Researcher: A tryptophan sits among the strands of this site on the target, a SnoaL-like polyketide cyclase. The target sequence is: MTFQDEKQIYKLWVKAWNEDVSILEEITDPDCVVHQARMDGKSSEDQKGAEALKRIINEGCAYFDDVKMTVEVEPIVEEHYVSARWQFSGTFNGGMPGATAKKGTKVRFNGIDIMLITEGKIKDYWVSSDVVDLMAQLGMF

The starting two-helix minibinder is: GRPFTPEDEAKMLSVLRSMRENMRDSAASMRARGASPSKVEEFVSAARDFIRDARALLEELRRR

Predicted complex (target, then binder):
């Protein structure tokens, strides 16, 4: 059996952000766990599988139009892990409580993620995002 | 923007602590699967830098 390699899975993750979140249904282990520090204080581990990864994308896009995810440098692969430095860009839609930035403010911030790929599917996803930078751009403080 | 409060700081510090714990968990996962120290560092160094820089910015905001 031939599985998609780690770099190809990462490209599909980016495509899920930019084009079609349902791609995650094909490339995500049903027991996949997301390891994300959430600003709302809720656990990232209360959902599993593709739905957990879709939540990242759906929430990331909730307050922004024209969202684009890009990769700054070629992803790094070691065994079954792939890691990338990504950039999020988008246009604030003005709907975030507590934000003083105006609708139409363009934001850009970076992060790093690591995926464990098992049998061609995402099994674990760790992400760190520059949330202080993002919140400052949005005038949260 | 609204004033930066001790409650805001506590929330942000909690988020940054959770990010550090997640970074350490990913490193432990990699080490358990045989990744060398240099490969583990290659994978997690950017996350460590983000967390450090975010903490420094938070410290700066607190002083205002």
């Amino acid at each position: 059996m031939t599985f998609q390699d780690e770099k190809q899975i990462y490209k599909l993750w980016v495509k899920a952000w930019n084009e079609d979140v349902s791609i995650l249904e094909e490339i995500t282990d049903p027991d996949c766990v997301v390891h994300q520090a959430r600003m709302d204080g809720k656990s990232s581990e209360d959902q599993k599988g593709a739905e957990a990864l879709k939540r990242i994308i759906n929430e990331g896009c909730a307050y922004f139009d024209d969202v684009k995810m890009t990769v700054e440098v070629e992803p790094i692969v070691e065994e079954h892990y792939v890691s990338a430095r990504w950039q999020f860009s988008g246009t604030f839609n003005g709907g975030m409580p507590g934000a003083t930035a105006k609708k139409g403010t363009k934001v850009r911030f970076n992060g790093i993620d690591i995926m464990l790929i098992t049998e061609g599917k995402i099994k674990d996803y760790w992400v760190s995002s520059d949330v202080v930078d993002l919140m400052a751009q949005l005038g949260m403080f | 923007g609204r004033p930066f409060t001790p409650e805001d700081e506590a929330k942000m510090l909690s988020v940054l602590r959770s990010m550090r714990e997640n970074m350490r968990d990913s490193a432990a996962s990699m080490r358990a699967r045989g990744a060398s120290p240099s490969k583990v560092e290659e994978f997690v160094s950017a996350a460590r830098d983000f967390i450090r820089d975010a903490r420094a910015l938070l410290e700066e905001l607190r002083r205002r």

Modeller: Every structure and binding effect here is computed, not measured, and may be mistaken.

Researcher: Binder D25 hydrogen-bonds to target W126, and A47 grazes target I112. After D25→L and A47→G, is binding more or less avid?

Modeller: Much less, by prediction, with no reliable pose. Leucine's side chain cannot hydrogen-bond, and glycine may loosen the second helix.

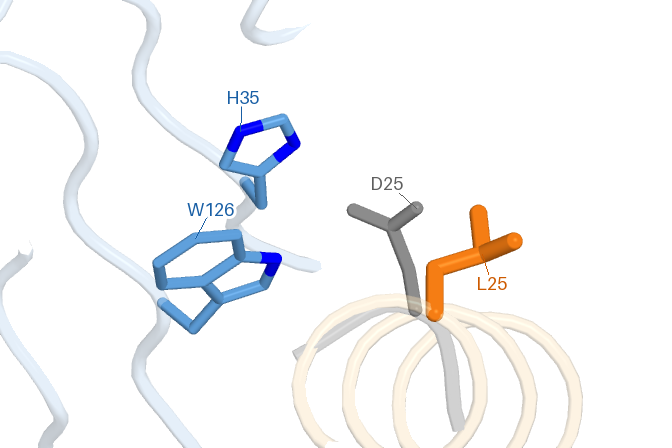
D25→L overlaid on the earlier pose near target H35 and W126, with the old side chain gray, the new orange and the target blue. The close-ups each come from a single predicted structure, whose polar contacts are dashed; the text counts only contacts that most of the models share.

Researcher: Binder G1 makes a backbone hydrogen bond to target T100, and M12 contacts target M39 and V132. Could G1→S with M12→L boost binding?

Modeller: No, predicted binding falls sharply. The placement is uncertain, leaving the cause unclear.

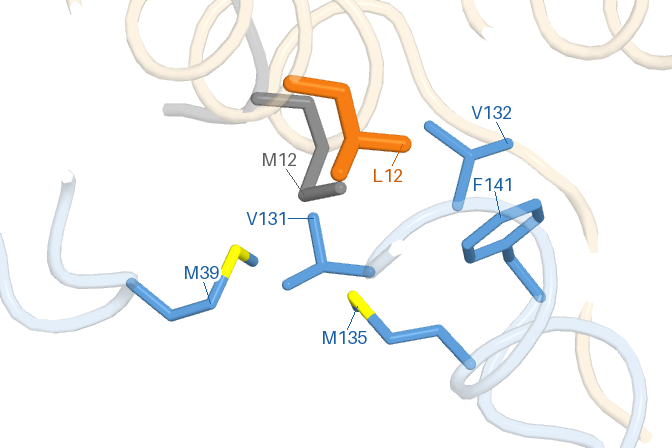
M12→L near target M39, V132 and F141.

Researcher: Binder M30 lies against target Y81, and L61 against target F141. Do M30→K and L61→T, plus M12→Y, improve or spoil binding?

Modeller: They are predicted to spoil it badly, with no settled pose. Making these greasy contacts more polar may be responsible.

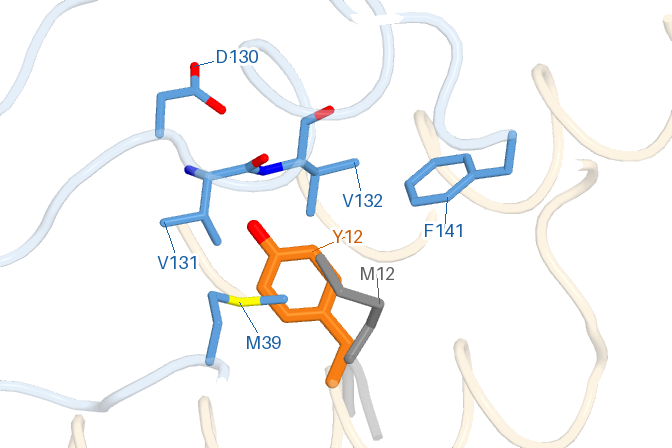
M12→Y overlaid on the earlier pose near target M39 and V132.

Researcher: Binder M19 touches target S129 and V131, S26 and S29 touch target W126, and S29 hydrogen-bonds to target Y81. How does binding shift with M19→A, S26→R and S29→W?

Modeller: Downward in the prediction, without a dependable pose. Alanine may leave a gap, while the larger residues may crowd the target's rings.

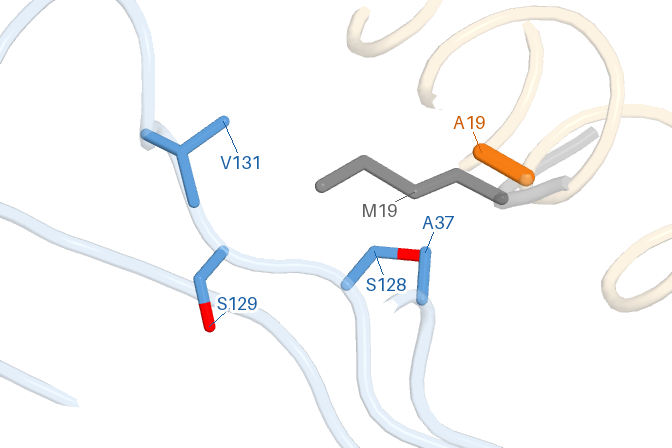
M19→A overlaid on the earlier pose near target S129 and V131.

Researcher: Around the binder's turn, M30 meets target Y81, A35 brushes target E78, and S38 has no lasting contact. After M30→Q, A35→V and S38→G, is binding stronger or weaker?

Modeller: Much stronger, as modelled, making this the running best. Q30 keeps target Y81, adds a backbone hydrogen bond to it and reaches I114, while V35 covers target E79 and Y81. Enclosing that tyrosine plausibly helps, though no mutation is isolated.

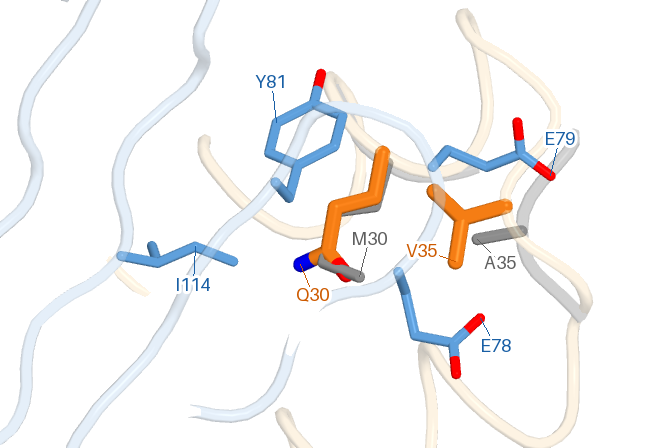
M30→Q and A35→V near target E79, Y81 and I114.

Researcher: In the second helix, K39 contacts target E78, and A46 skims target R85 and I112. Could K39→H and A46→W strengthen binding?

Modeller: No, predicted binding stays about level, so neither is kept. H39 hydrogen-bonds to target E78, and W46 spreads over target V73, I76 and S83 through R85. There seems to be room, but little reward for filling it.

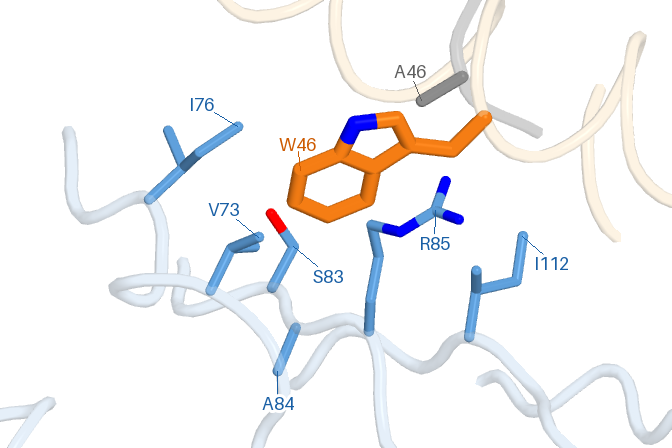
A46→W near target V73, I76 and R85.

Researcher: Binder N22 hydrogen-bonds to the backbone of target H35. Does N22→H, with G1→Y and A46→V, help or harm?

Modeller: The set greatly harms predicted binding, and the pose is unresolved. Histidine may not reproduce asparagine's bonding geometry, though its companions could matter too.

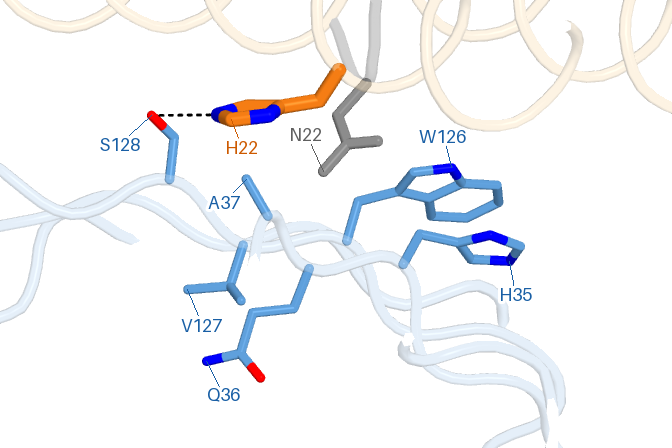
N22→H near target H35 and W126.

Researcher: Binder V15 touches target M39 and V131, R33 touches target Y81 and L116, and F50 rests on target N110 through I112 and S128 through D130. Where does binding move with V15→W, R33→V and F50→Y?

Modeller: Far downward, by prediction, with no trustworthy pose. Tryptophan or tyrosine's hydroxyl may not fit, and valine lacks arginine's reach.

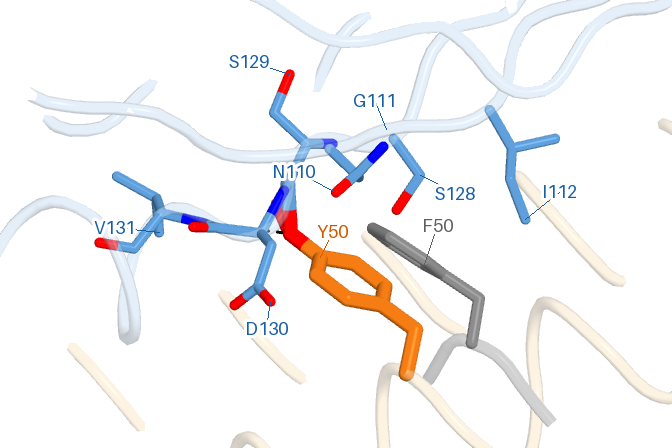
F50→Y near target N110, I112 and S128.

Researcher: Binder K11 has no stable target partner. After K11→Y and F50→T, is binding more or less avid?

Modeller: Far less, as computed, and the placement is doubtful. Threonine probably cannot cover the strands as phenylalanine does.

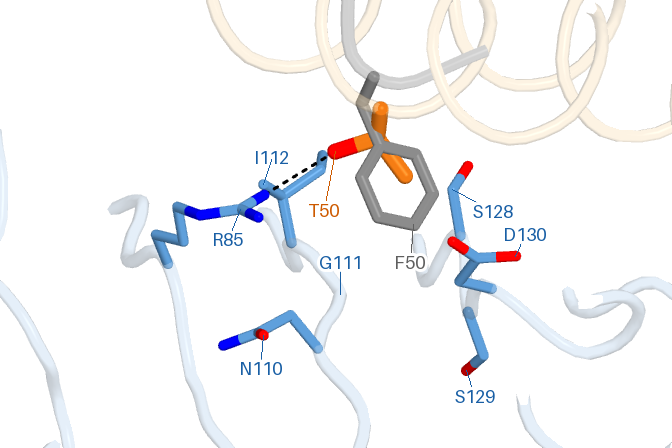
F50→T near target N110, I112 and S128.

Researcher: Binder F43 sits on target S83, I112 and I114. Could F43→Y, with N22→Y beside target H35, boost binding?

Modeller: No, predicted binding drops steeply, with no clear pose. Burying a hydroxyl or losing asparagine's hydrogen bond could each be costly.

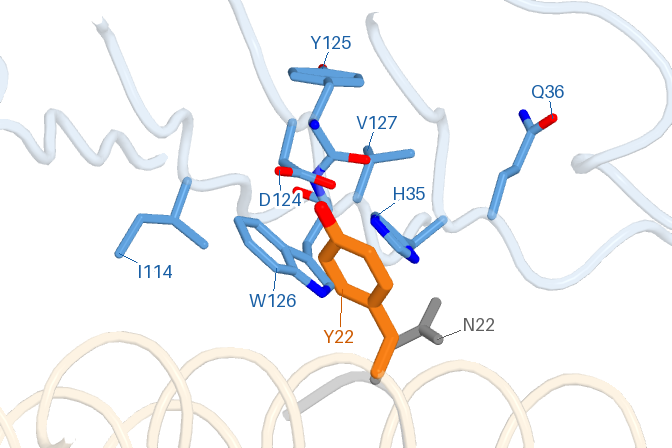
N22→Y overlaid on the earlier pose near target H35 and W126.

Researcher: In the binder's opening loop, R2 touches target M140 and hydrogen-bonds to its backbone, while helical L58 grazes target V132. Do R2→K and L58→M improve or spoil binding?

Modeller: They improve predicted binding and join the running best. K2 hydrogen-bonds to the backbone of target G98 and touches T100 and M140, while M58 remains marginal. Elsewhere, binder S36 gains hydrogen bonds to target E78 and K11 reaches target M39, but binder G1 and N22 lose their hydrogen bonds. The benefit may reflect this broader readjustment.

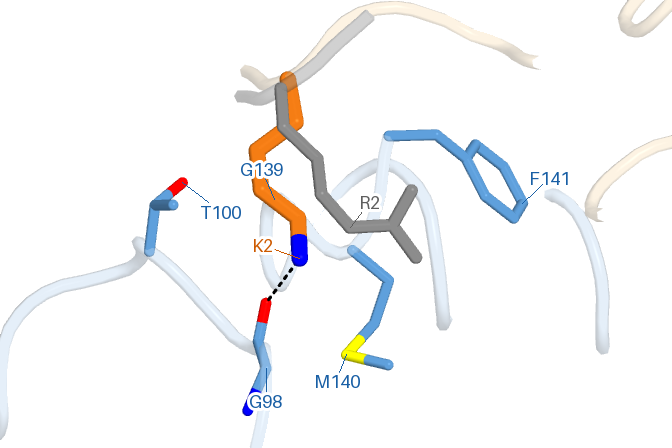
R2→K near target G98, T100 and M140.

Researcher: Binder F4 contacts target F141, and F43 now meets target I76, V77, Y81 and S83. How does binding shift with F4→I, K11→V and F43→L?

Modeller: Sharply downward, as modelled. I4 and L43 still touch the target, but V11 loses steady contact, the binder moves, and K2 releases target G98. Smaller side chains may seat it less well.

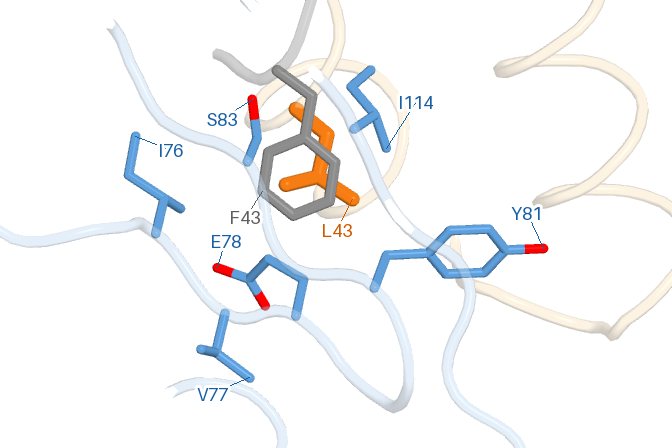
F43→L near target I76, Y81 and S83.

Researcher: Binder M12 touches target M39, V132 and F141, K39 touches target E78, and E21 has no regular partner. After M12→L, E21→R and K39→L, is binding tighter or looser?

Modeller: Apparently neither in the prediction, so the running best stands. L12 retains target V132 and F141, L39 contacts target I76 and E78, and R21 stays free. The leucines seem adequate substitutes here.

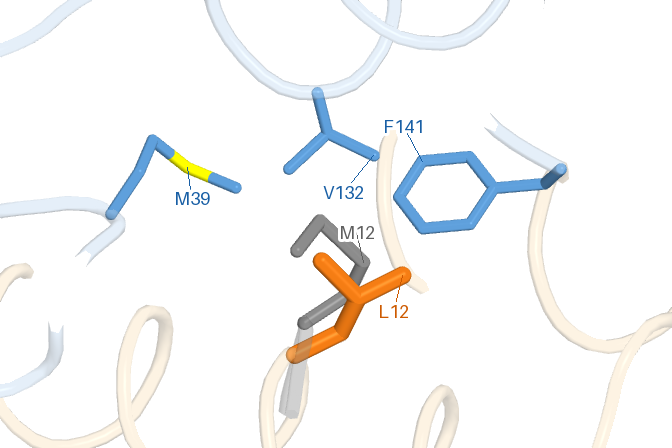
M12→L near target M39, V132 and F141.

Researcher: Binder S18 lies against target A37, while D53 makes no consistent contact. Could S18→A and D53→K raise affinity?

Modeller: No, predicted affinity falls heavily, with no credible pose. The lost hydroxyl or the reversed charge could be responsible.

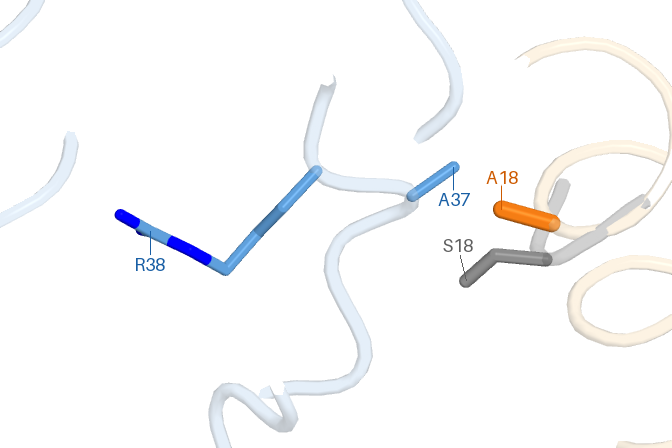
S18→A near target A37 and R38.

Researcher: Does combining M12→L, K39→L and D53→K help or hurt?

Modeller: It hurts predicted binding badly, although K53 forms a salt bridge with target D130. L12 meets target M135 and F141, and L39 meets target I76 and E78. Both leucines are tolerated alongside E21→R, so suspicion falls on K53.

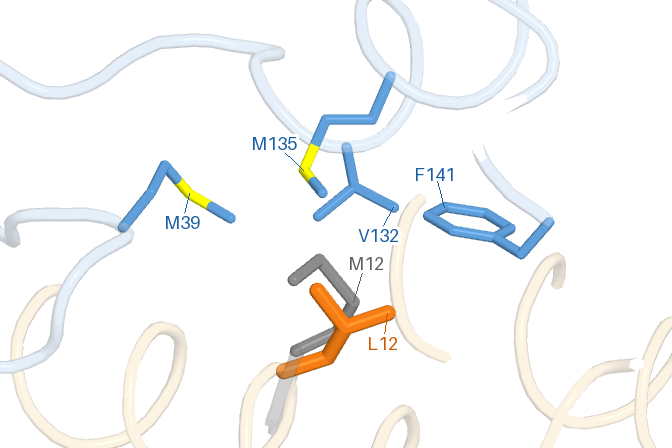
M12→L near target M135 and F141.

Researcher: Binder A46 now rests on target I112. Which way does binding go with A46→T and D53→K?

Modeller: Far down, by prediction. T46 hydrogen-bonds to target R85, and K53 again pairs with target D130, so the new contacts don't explain it. D53→K is again suspect.

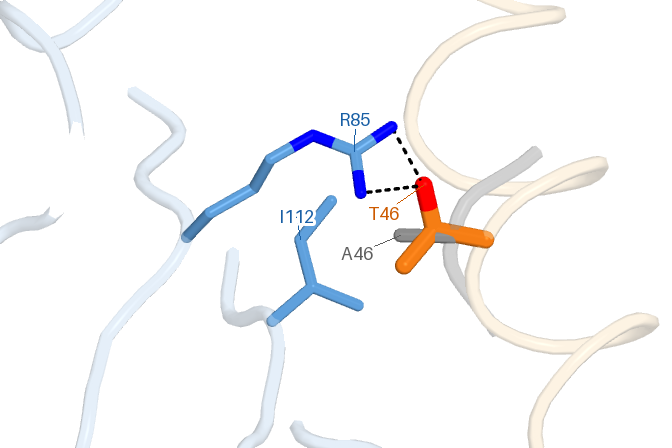
A46→T near target R85 and I112.

Researcher: Binder M19 now touches target S128, D25 bonds to target W126, and R64 brushes target F141. After M19→S, D25→S and R64→V, is binding more or less avid?

Modeller: Less, as computed. S25 keeps the hydrogen bond, but S19 hardly reaches the target, V64 has no steady contact, and F50 loses target S128 and S129. Shortening M19 may thin the central packing, as with alanine.

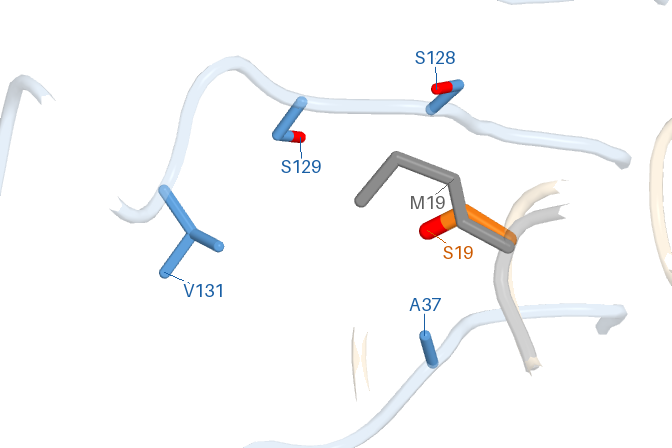
M19→S near target A37 and S128.

Researcher: In the binder's turn, G34 skims target E78 and E79. Could G34→I, with M12→L and D25→K, boost binding?

Modeller: No, predicted binding is far weaker and the pose uncertain. Lysine's side chain cannot accept a hydrogen bond from target W126, and isoleucine may strain the turn.

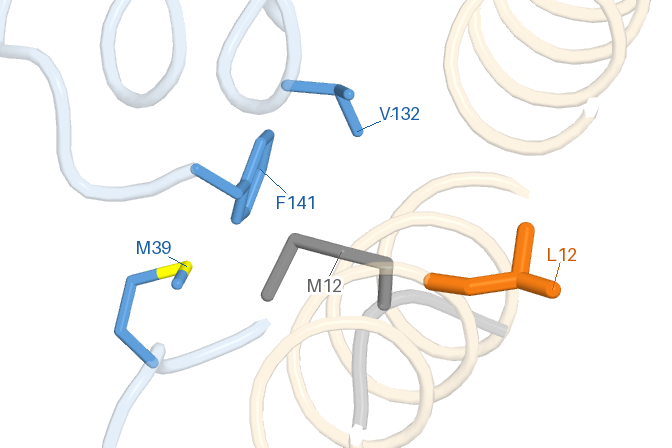
M12→L overlaid on the earlier pose near target M39, V132 and F141.

Researcher: Which design is best overall?

Modeller: The one carrying R2→K, M30→Q, A35→V, S38→G and L58→M, predicted to bind far better than the start, with a confidently modelled interface: GKPFTPEDEAKMLSVLRSMRENMRDSAASQRARGVSPGKVEEFVSAARDFIRDARALMEELRRR

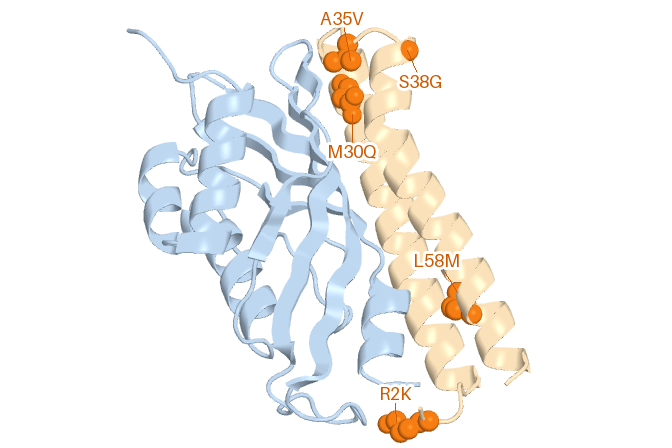
The final complex, with the target pale blue, the binder pale orange and side chains that differ from the start as orange spheres.

Researcher: What does this target want from a binder?

Modeller: The predictions favor phenylalanines at binder positions 43 and 50 against the target's strands, a long hydrophobic residue at 19, and greasy contacts from 4, 12 and 61 around target F141. They favor a hydrogen-bond acceptor at 25 for target W126, small serines at 26 and 29, Q30 and V35 around target Y81, and K2 beside target G98.

They disfavor rings at binder position 22, lysine at 53 despite its salt bridge, and shrinking or hydroxylating F43 or F50. Since the mutations come in groups, each preference remains an inference.